# Designing a nanobody against an AlpA family phage regulatory protein

How does one binder accommodate greasy side chains, exposed backbone and charges of both signs? That is the problem posed by this site on an AlpA family phage regulatory protein from Burkholderiales, where an N-terminal loop with hydrophobic and basic residues lies near an acidic stretch of helix.

Target sequence: MPANGVFIRRYLRPKVAAKKLGIADSTLWLKIKTDPDFPQPIKIGPNTTVLIEDEIDHYVSTRSREAR

Starting nanobody (VHH): QVKLEESGGGLVQAGGSLRLSCAASGRTISDYEMGWFRQTPGKERELVAAISSHGSSTHYADSVKGRFTISRDNAKSTVYLQMNSLKPEDTAVYYCAAYGVRTDDLYWGPGTQVTVSS

Folding the sequences together gives this model.
């Protein structure tokens, strides 16, 4: 079993993910609802919803490649 | 189900290089963190290197930092370990591992032997 922190799983809270993307919190939630390519949040506790940082980073890199 | 198979192991002189490959089948590896572990007889399996699902982050054990490089090609469902400046202490069975970031599934390959002679 890999230990947490040995494999590279990192979570972002939605506000932090929005900041990383340079968008408003409302825009983040709109993309979650409407963009089939946008990373979907996961629930890691009863009141805790997060995004996976690597998926967010991948989404950003894909958009840059497509814009070119 | 993810099935992993390592290749590229063998006998090499100290100071030499090897490149290990880990081919995944059954599913693409784009949803998986990938890692290389190694084990010597009588000791626990240890993490050597890990790479995030899309390659934005890597991690290395201190003992291999600067000598080993992990990389991945998700289109080919393959993970690599470039091992340079090999030492006799690097002699071990090397295992590829896949960790599902959304499923918490863990898969292991059967391992490949790397032997570094002095």
């Amino acid at each position: 079993m890999p230990a947490n922190g040995v494999f590279i799983r990192r979570y972002l809270r939605p506000k932090v993910a929005a900041k990383k993307l340079g968008i408003a919190d409302s825009t983040l939630w709109l993309k979650i609802k409407t963009d089939p390519d946008f990373p979907q949040p996961i629930k890691i506790g009863p009141n805790t919803t997060v995004l996976i940082e690597d998926e967010i980073d991948h989404y950003v890199s894909t958009r840059s490649r497509e814009a070119r | 189900q993810v099935k992993l198979e390592e290749s590229g192991g063998g006998l090499v002189q100290a100071g030499g290089s090897l490149r290990l490959s880990c081919a995944a089948s059954g599913r693409t590896i784009s949803d998986y963190e990938m890692g290389w572990f190694r084990q010597t007889p009588g000791k626990e399996r240890e993490l050597v290197a890990a790479i995030s699902s899309h390659g934005s982050s890597t991690h290395y054990a201190d003992s291999v930092k600067g000598r080993f490089t992990i990389s991945r090609d998700n289109a080919k469902s393959t993970v690599y370990l470039q091992m340079n400046s090999l030492k006799p202490e690097d002699t071990a069975v090397y295992y590829c591992a896949a960790y599902g970031v959304r499923t918490d599934d863990l898969y292991w390959g059967p391992g490949t032997q790397v032997t570094v002679s002095s």

All structures are computed, and every statement about binding rests on a prediction of the interface rather than a measurement. Numbering is sequential along each chain, with no antibody scheme applied. Replacements are always in the binder, and each trial is compared with the parent sequence, the best design up to that point.

## Trial 1: H54F/T58I

The binder is changed by H54F/T58I in CDR2, and what follows is a predicted enhancement of binding. The starting design cannot be placed reliably on the target. Now binder F54 lies against the target helix at D54, E55 and H58, its backbone hydrogen bonding to target D54. Binder I58 makes no consistent contact. The ring plausibly supplies useful nonpolar surface, although neither replacement is tested alone. Both are carried forward.

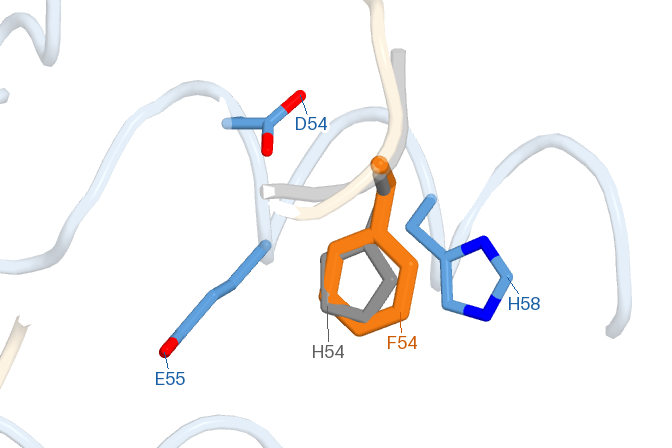
H54F beside target D54, E55 and H58, with the old side chain gray, the new one orange and target residues blue. Throughout, dashed lines are the polar contacts of just the one model drawn; some don't hold up in repeat predictions, and the text doesn't count them.

## Trial 2: S52Y

The S52Y variant is predicted to be a weaker binder than the parent sequence. Binder S52, in CDR2, touches target I8 and hydrogen bonds to target D54. With tyrosine, no dependable binding geometry emerges. Its hydroxyl sits at the end of a large ring, probably too much to fit between loop and helix. S52 stays.

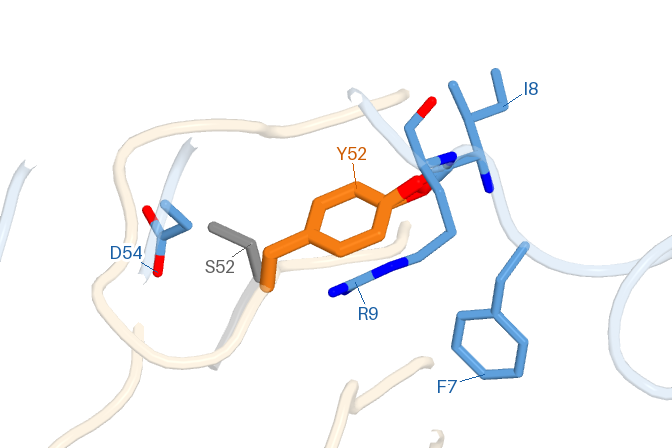
S52Y with target F7, I8, R9 and D54.

## Trial 3: A50L

For the binder carrying A50L, predicted association is disfavored relative to the parent sequence. Binder A50, in CDR2, rests against target I8, whereas the leucine variant has no trustworthy placement. Leucine suits isoleucine chemically, so the likely obstacle is lack of room. Alanine is retained.

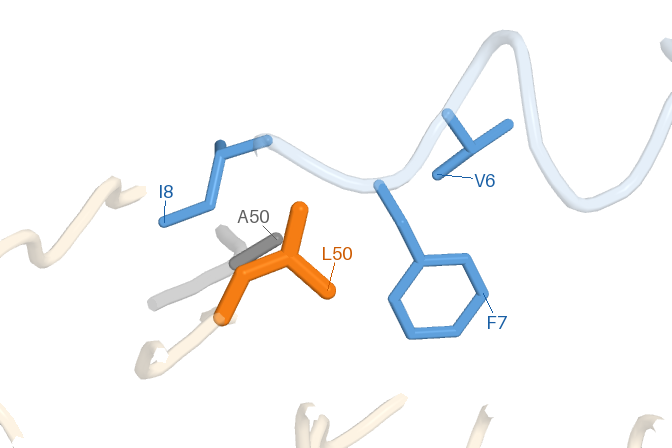
A50L with target V6, F7 and I8.

## Trial 4: S56T/Y99T

On this prediction, S56T/Y99T would make binding stronger. In CDR2, T56 keeps serine's backbone and side-chain hydrogen bonds to target D54 and adds close contact with target D54 and D57. In CDR3, Y99 lay against target F7 and R9; T99 touches F7 and G5 and hydrogen bonds to the G5 backbone.

Elsewhere, binder E33 reaches target I8, binder F37 reaches target P2, and binder S53 hydrogen bonds to target D54, while binder S52 loses target I8. Threonine's combination of hydroxyl and methyl may suit both sites, but their contributions cannot be separated. Both replacements enter the parent sequence.

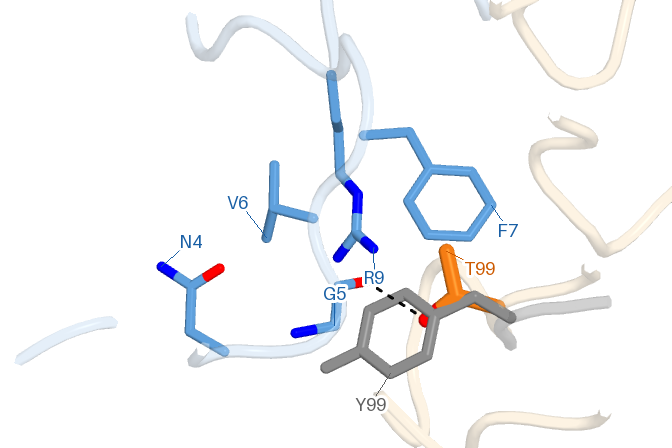
Y99T with target N4, G5, V6, F7 and R9.

## Trial 5: F54R

Replacing F54 with arginine brings a large predicted impairment of binding. Phenylalanine covered target D54, E55 and H58, and without it the complex cannot be modelled with confidence. A positive charge looks attractive beside acidic residues, yet this spot seems to prefer a nonpolar ring to a flexible, strongly hydrated side chain. F54 remains.

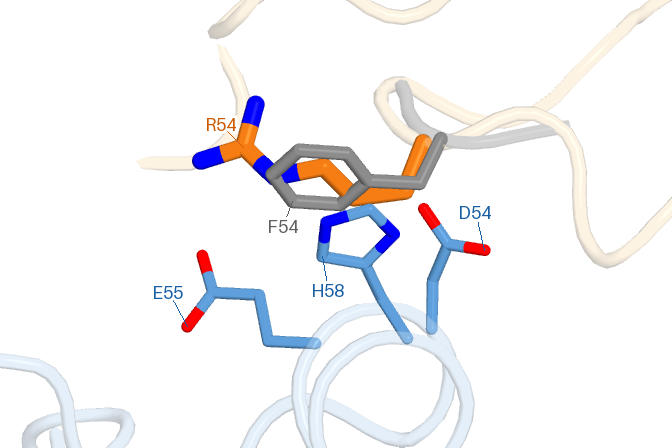
F54R with target D54, E55 and H58.

## Trial 6: S57A

The S57A variant is expected to bind more strongly than the parent sequence. This CDR2 position touches target I8 both before and after, so the contacts alone do not explain the gain. Perhaps removing a hydroxyl beside a hydrocarbon side chain lowers the cost of shedding water. A57 is adopted.

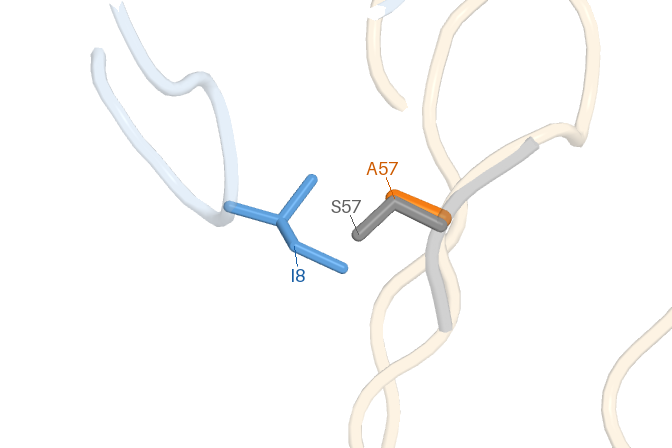
S57A beside target I8.

## Trial 7: A57T

With A57T, modelled association is less favorable than for the parent sequence. Threonine still touches target I8, as alanine did. Both hydroxyl-bearing residues tried here fare worse than alanine, which suggests a preference for a small nonpolar group. A57 is kept.

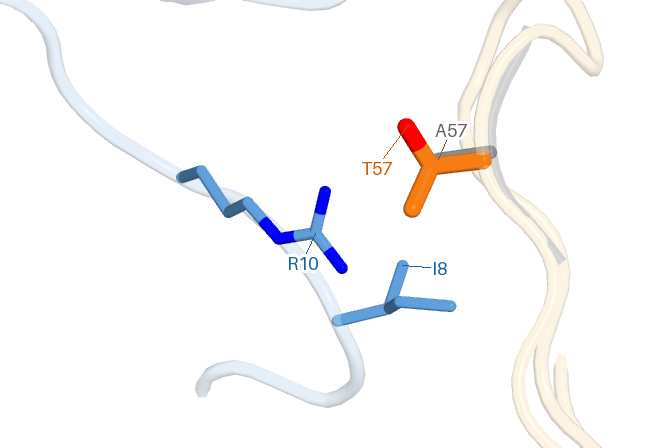
A57T with target I8 and R10.

## Trial 8: I58Y/T99F

I58Y/T99F is predicted to make binding much weaker. Binder I58 only grazed target I8, while binder T99 touched target G5 and F7 and hydrogen bonded to the G5 backbone. The variant has no reliable placement. Phenylalanine cannot supply that side-chain bond, but an earlier parent sequence accommodated tyrosine at 99, so ring size alone is an incomplete explanation, and I58Y may contribute. Neither is kept.

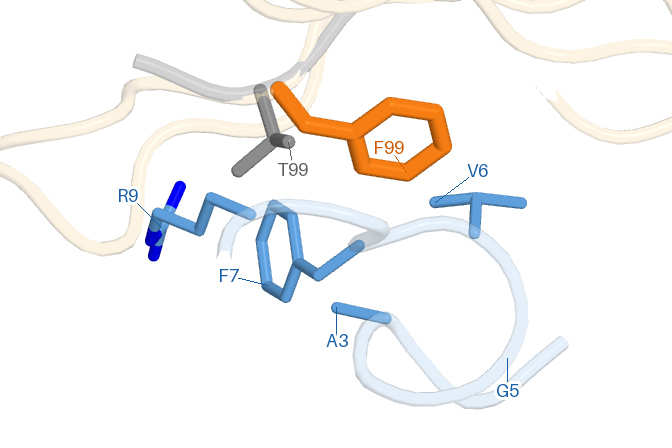
T99F with target A3, G5, V6, F7 and R9.

## Trial 9: E33Q

Changing E33 to glutamine in CDR1 has essentially no net effect on predicted binding. Glutamate hydrogen bonds to the backbone of target F7 and R9, lies along F7, I8 and R9, and forms a salt bridge with R9. Glutamine gives up the salt bridge, bonds to the backbone of F7 and I8, and stays against I8.

Binder A50, A57 and T99 gain contact with target F7, R10 and V6, respectively. Binder S53 loses its bond to target D54, and binder T56 and H59 lose target H58 and I8. The charge thus appears dispensable when backbone bonding persists and neighbors adjust. The parent sequence keeps E33.

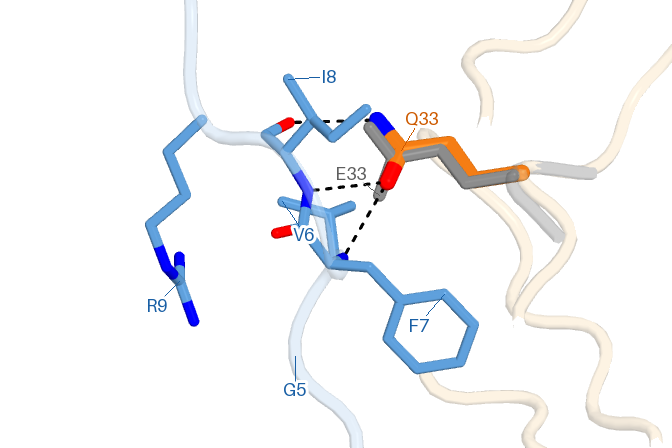
E33Q with target G5, V6, F7, I8 and R9.

## Trial 10: S52T

The S52T variant is a stronger binder than the parent sequence in the prediction. Serine here touched and hydrogen bonded to target D54. Threonine preserves this and also reaches target I8 and R9, although binder A57 loses target I8 and binder R102 loses target I42. A methyl group seems to fill space that could not take tyrosine's ring. T52 is carried forward.

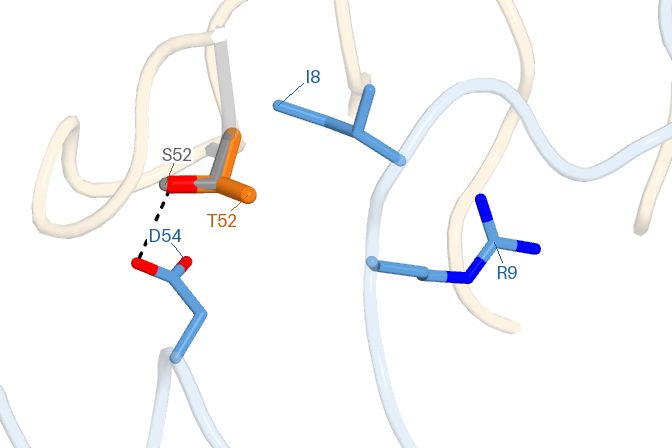
S52T with target I8, R9 and D54.

## Trial 11: E33M

For the binder carrying E33M, computed association is strongly disfavored. Binder E33 was bonding to the backbone of target F7, I8 and R9 and pairing with the R9 charge; methionine yields no credible complex. It has comparable length but hydrogen bonds poorly. Given that glutamine is tolerated, the missing backbone bonds are the likelier cause than the missing charge. E33 stays.

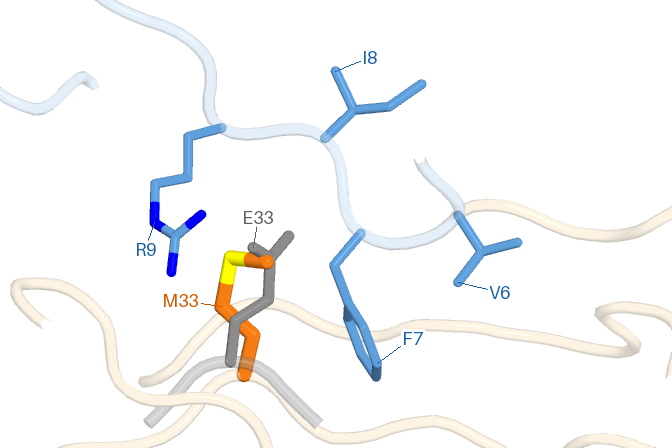
E33M with target V6, F7, I8 and R9.

## Trial 12: G100Q/V101E/D104N

On this prediction, G100Q/V101E/D104N in CDR3 would strengthen binding. Q100 retains glycine's backbone hydrogen bond to target R9. E101, like valine, touches target R9 and I52, but brings negative charge near target D54 and E55. N104 exchanges aspartate's salt bridge with target R9 for a hydrogen bond and adds contact with target G5.

Binder R102 also settles against target I42 and I52. The added contacts may outweigh the apparently poorer electrostatics, though no single replacement can be credited. All three join the parent sequence.

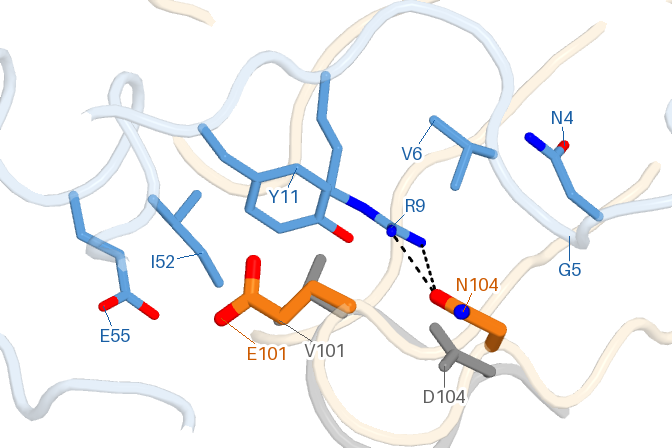
V101E and D104N with target N4, G5, V6, R9, Y11, I52 and E55.

## Trial 13: H59I/Q100F

The binder is changed by H59I/Q100F, and predicted binding is impaired. In CDR2, I59 touches target I8 just as histidine did. F100 merely brushes target R9, losing the backbone hydrogen bond made by Q100.

Binder T52, R102 and W108 lose contact with target R9, I52 and P2, respectively, and binder D31 comes near the like charge of target E55. This suggests a shifted interface, for which either replacement could be responsible. Both are discarded.

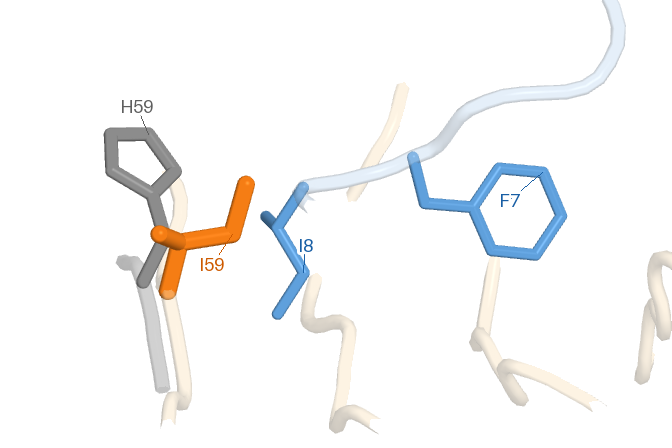
H59I with target F7 and I8.

## Trial 14: I51P/T99R

The I51P/T99R variant is predicted to bind far more weakly than the parent sequence. Binder I51, in CDR2, had only marginal contact with target I8, while binder T99 hydrogen bonded to target R9 and the G5 backbone. The variant's position on the target is unresolved. Proline could distort the backbone leading into CDR2, and arginine could repel target R9. Neither is adopted.

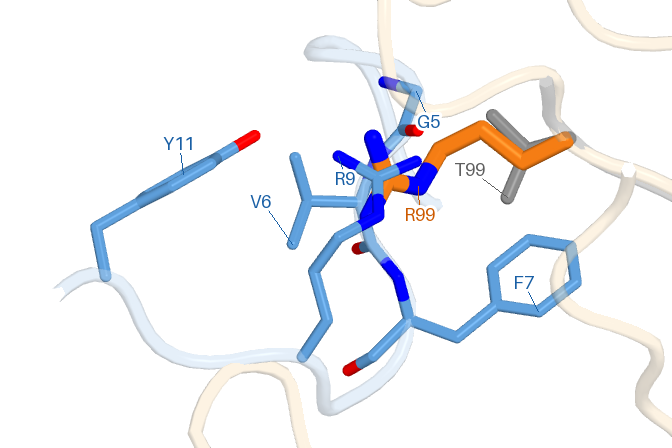
T99R, with the variant laid onto the earlier design's pose, beside target G5, V6, F7, R9 and Y11.

## Trial 15: E33P

With E33P, predicted association is heavily disfavored relative to the parent sequence. No convincing complex replaces the one in which binder E33 held the backbone of target F7, I8 and R9. Proline, like methionine, lacks a suitable polar tip, and it may also strain CDR1. E33 is retained.

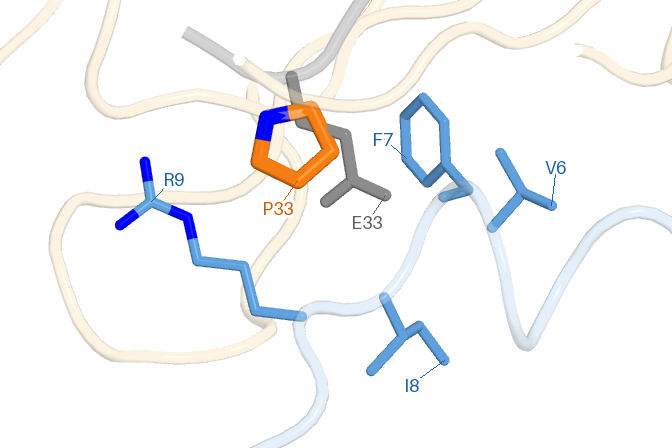
E33P with target V6, F7, I8 and R9.

## Trial 16: T52S/T99R/E101V

T52S/T99R/E101V would, by this prediction, make binding much weaker. Binder S52 keeps its bond to target D54 but loses target I8 and R9. Binder R99 still touches target F7, but forfeits threonine's hydrogen bonds and puts positive charge near target R9. Binder V101 removes the like charge near the helix and keeps target I52 while losing R9.

Binder F37, S53 and T56 also lose contacts with target P2, D54 and H58, respectively. T52S reverses an isolated gain, and T99R again accompanies a steep decline, so both plausibly contribute. The parent sequence stands.

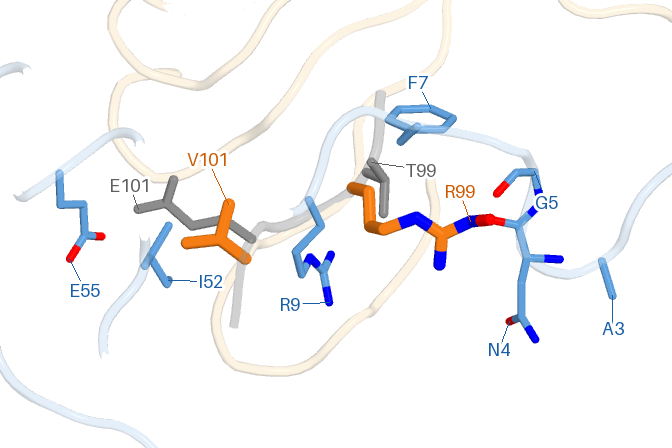
T99R and E101V with target A3, N4, G5, F7, R9, I52 and E55.

## What this target wants from a binder

The best design comes from trial 12. It has a confidently modelled interface and is predicted to bind far better than the start.

Final sequence: QVKLEESGGGLVQAGGSLRLSCAASGRTISDYEMGWFRQTPGKERELVAAITSFGTAIHYADSVKGRFTISRDNAKSTVYLQMNSLKPEDTAVYYCAATQERTNDLYWGPGTQVTVSS

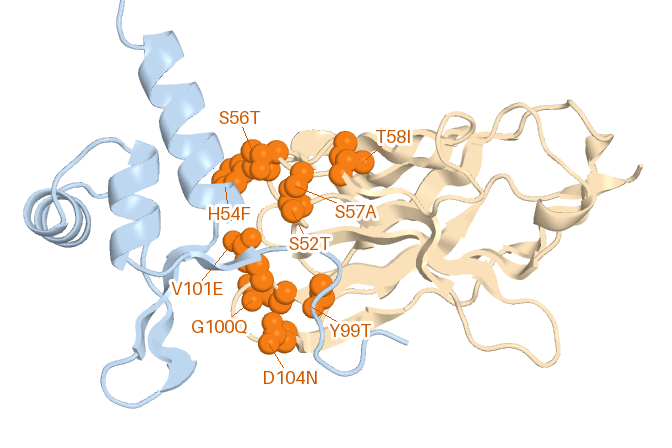
The final complex, with the target pale blue, the binder pale orange and side chains that differ from the start as orange spheres.

Along the target's N-terminal loop, the predictions favor polar partners for the backbone and close nonpolar contact for the side chains. Binder position 33 calls for glutamate or glutamine, and the best design uses T99 to bond to target G5 and R9. Small residues suit target I8, with alanine preferred at binder 50 and 57. Binder F37, A97 and L106 surround target F7, while framework R45 and W108 meet the N-terminus.

At the helix, the favored arrangement gathers binder T52, S53 and T56 around target D54, with the ring of binder F54 against the helix surface. Binder R102 pairs with target E55 and covers target I42 and I52. Binder Q100, E101 and N104, all contacting target R9, are supported only as a set.

The predictions argue against bulky side chains at binder 50 and 52, hydroxyls at 57, methionine or proline at 33, and arginine at 54. Phenylalanine and arginine at 99 are also suspect, though tested only in combination. Overall, they favor close fit and backbone hydrogen bonding over simply adding opposite charge or hydrophobic bulk.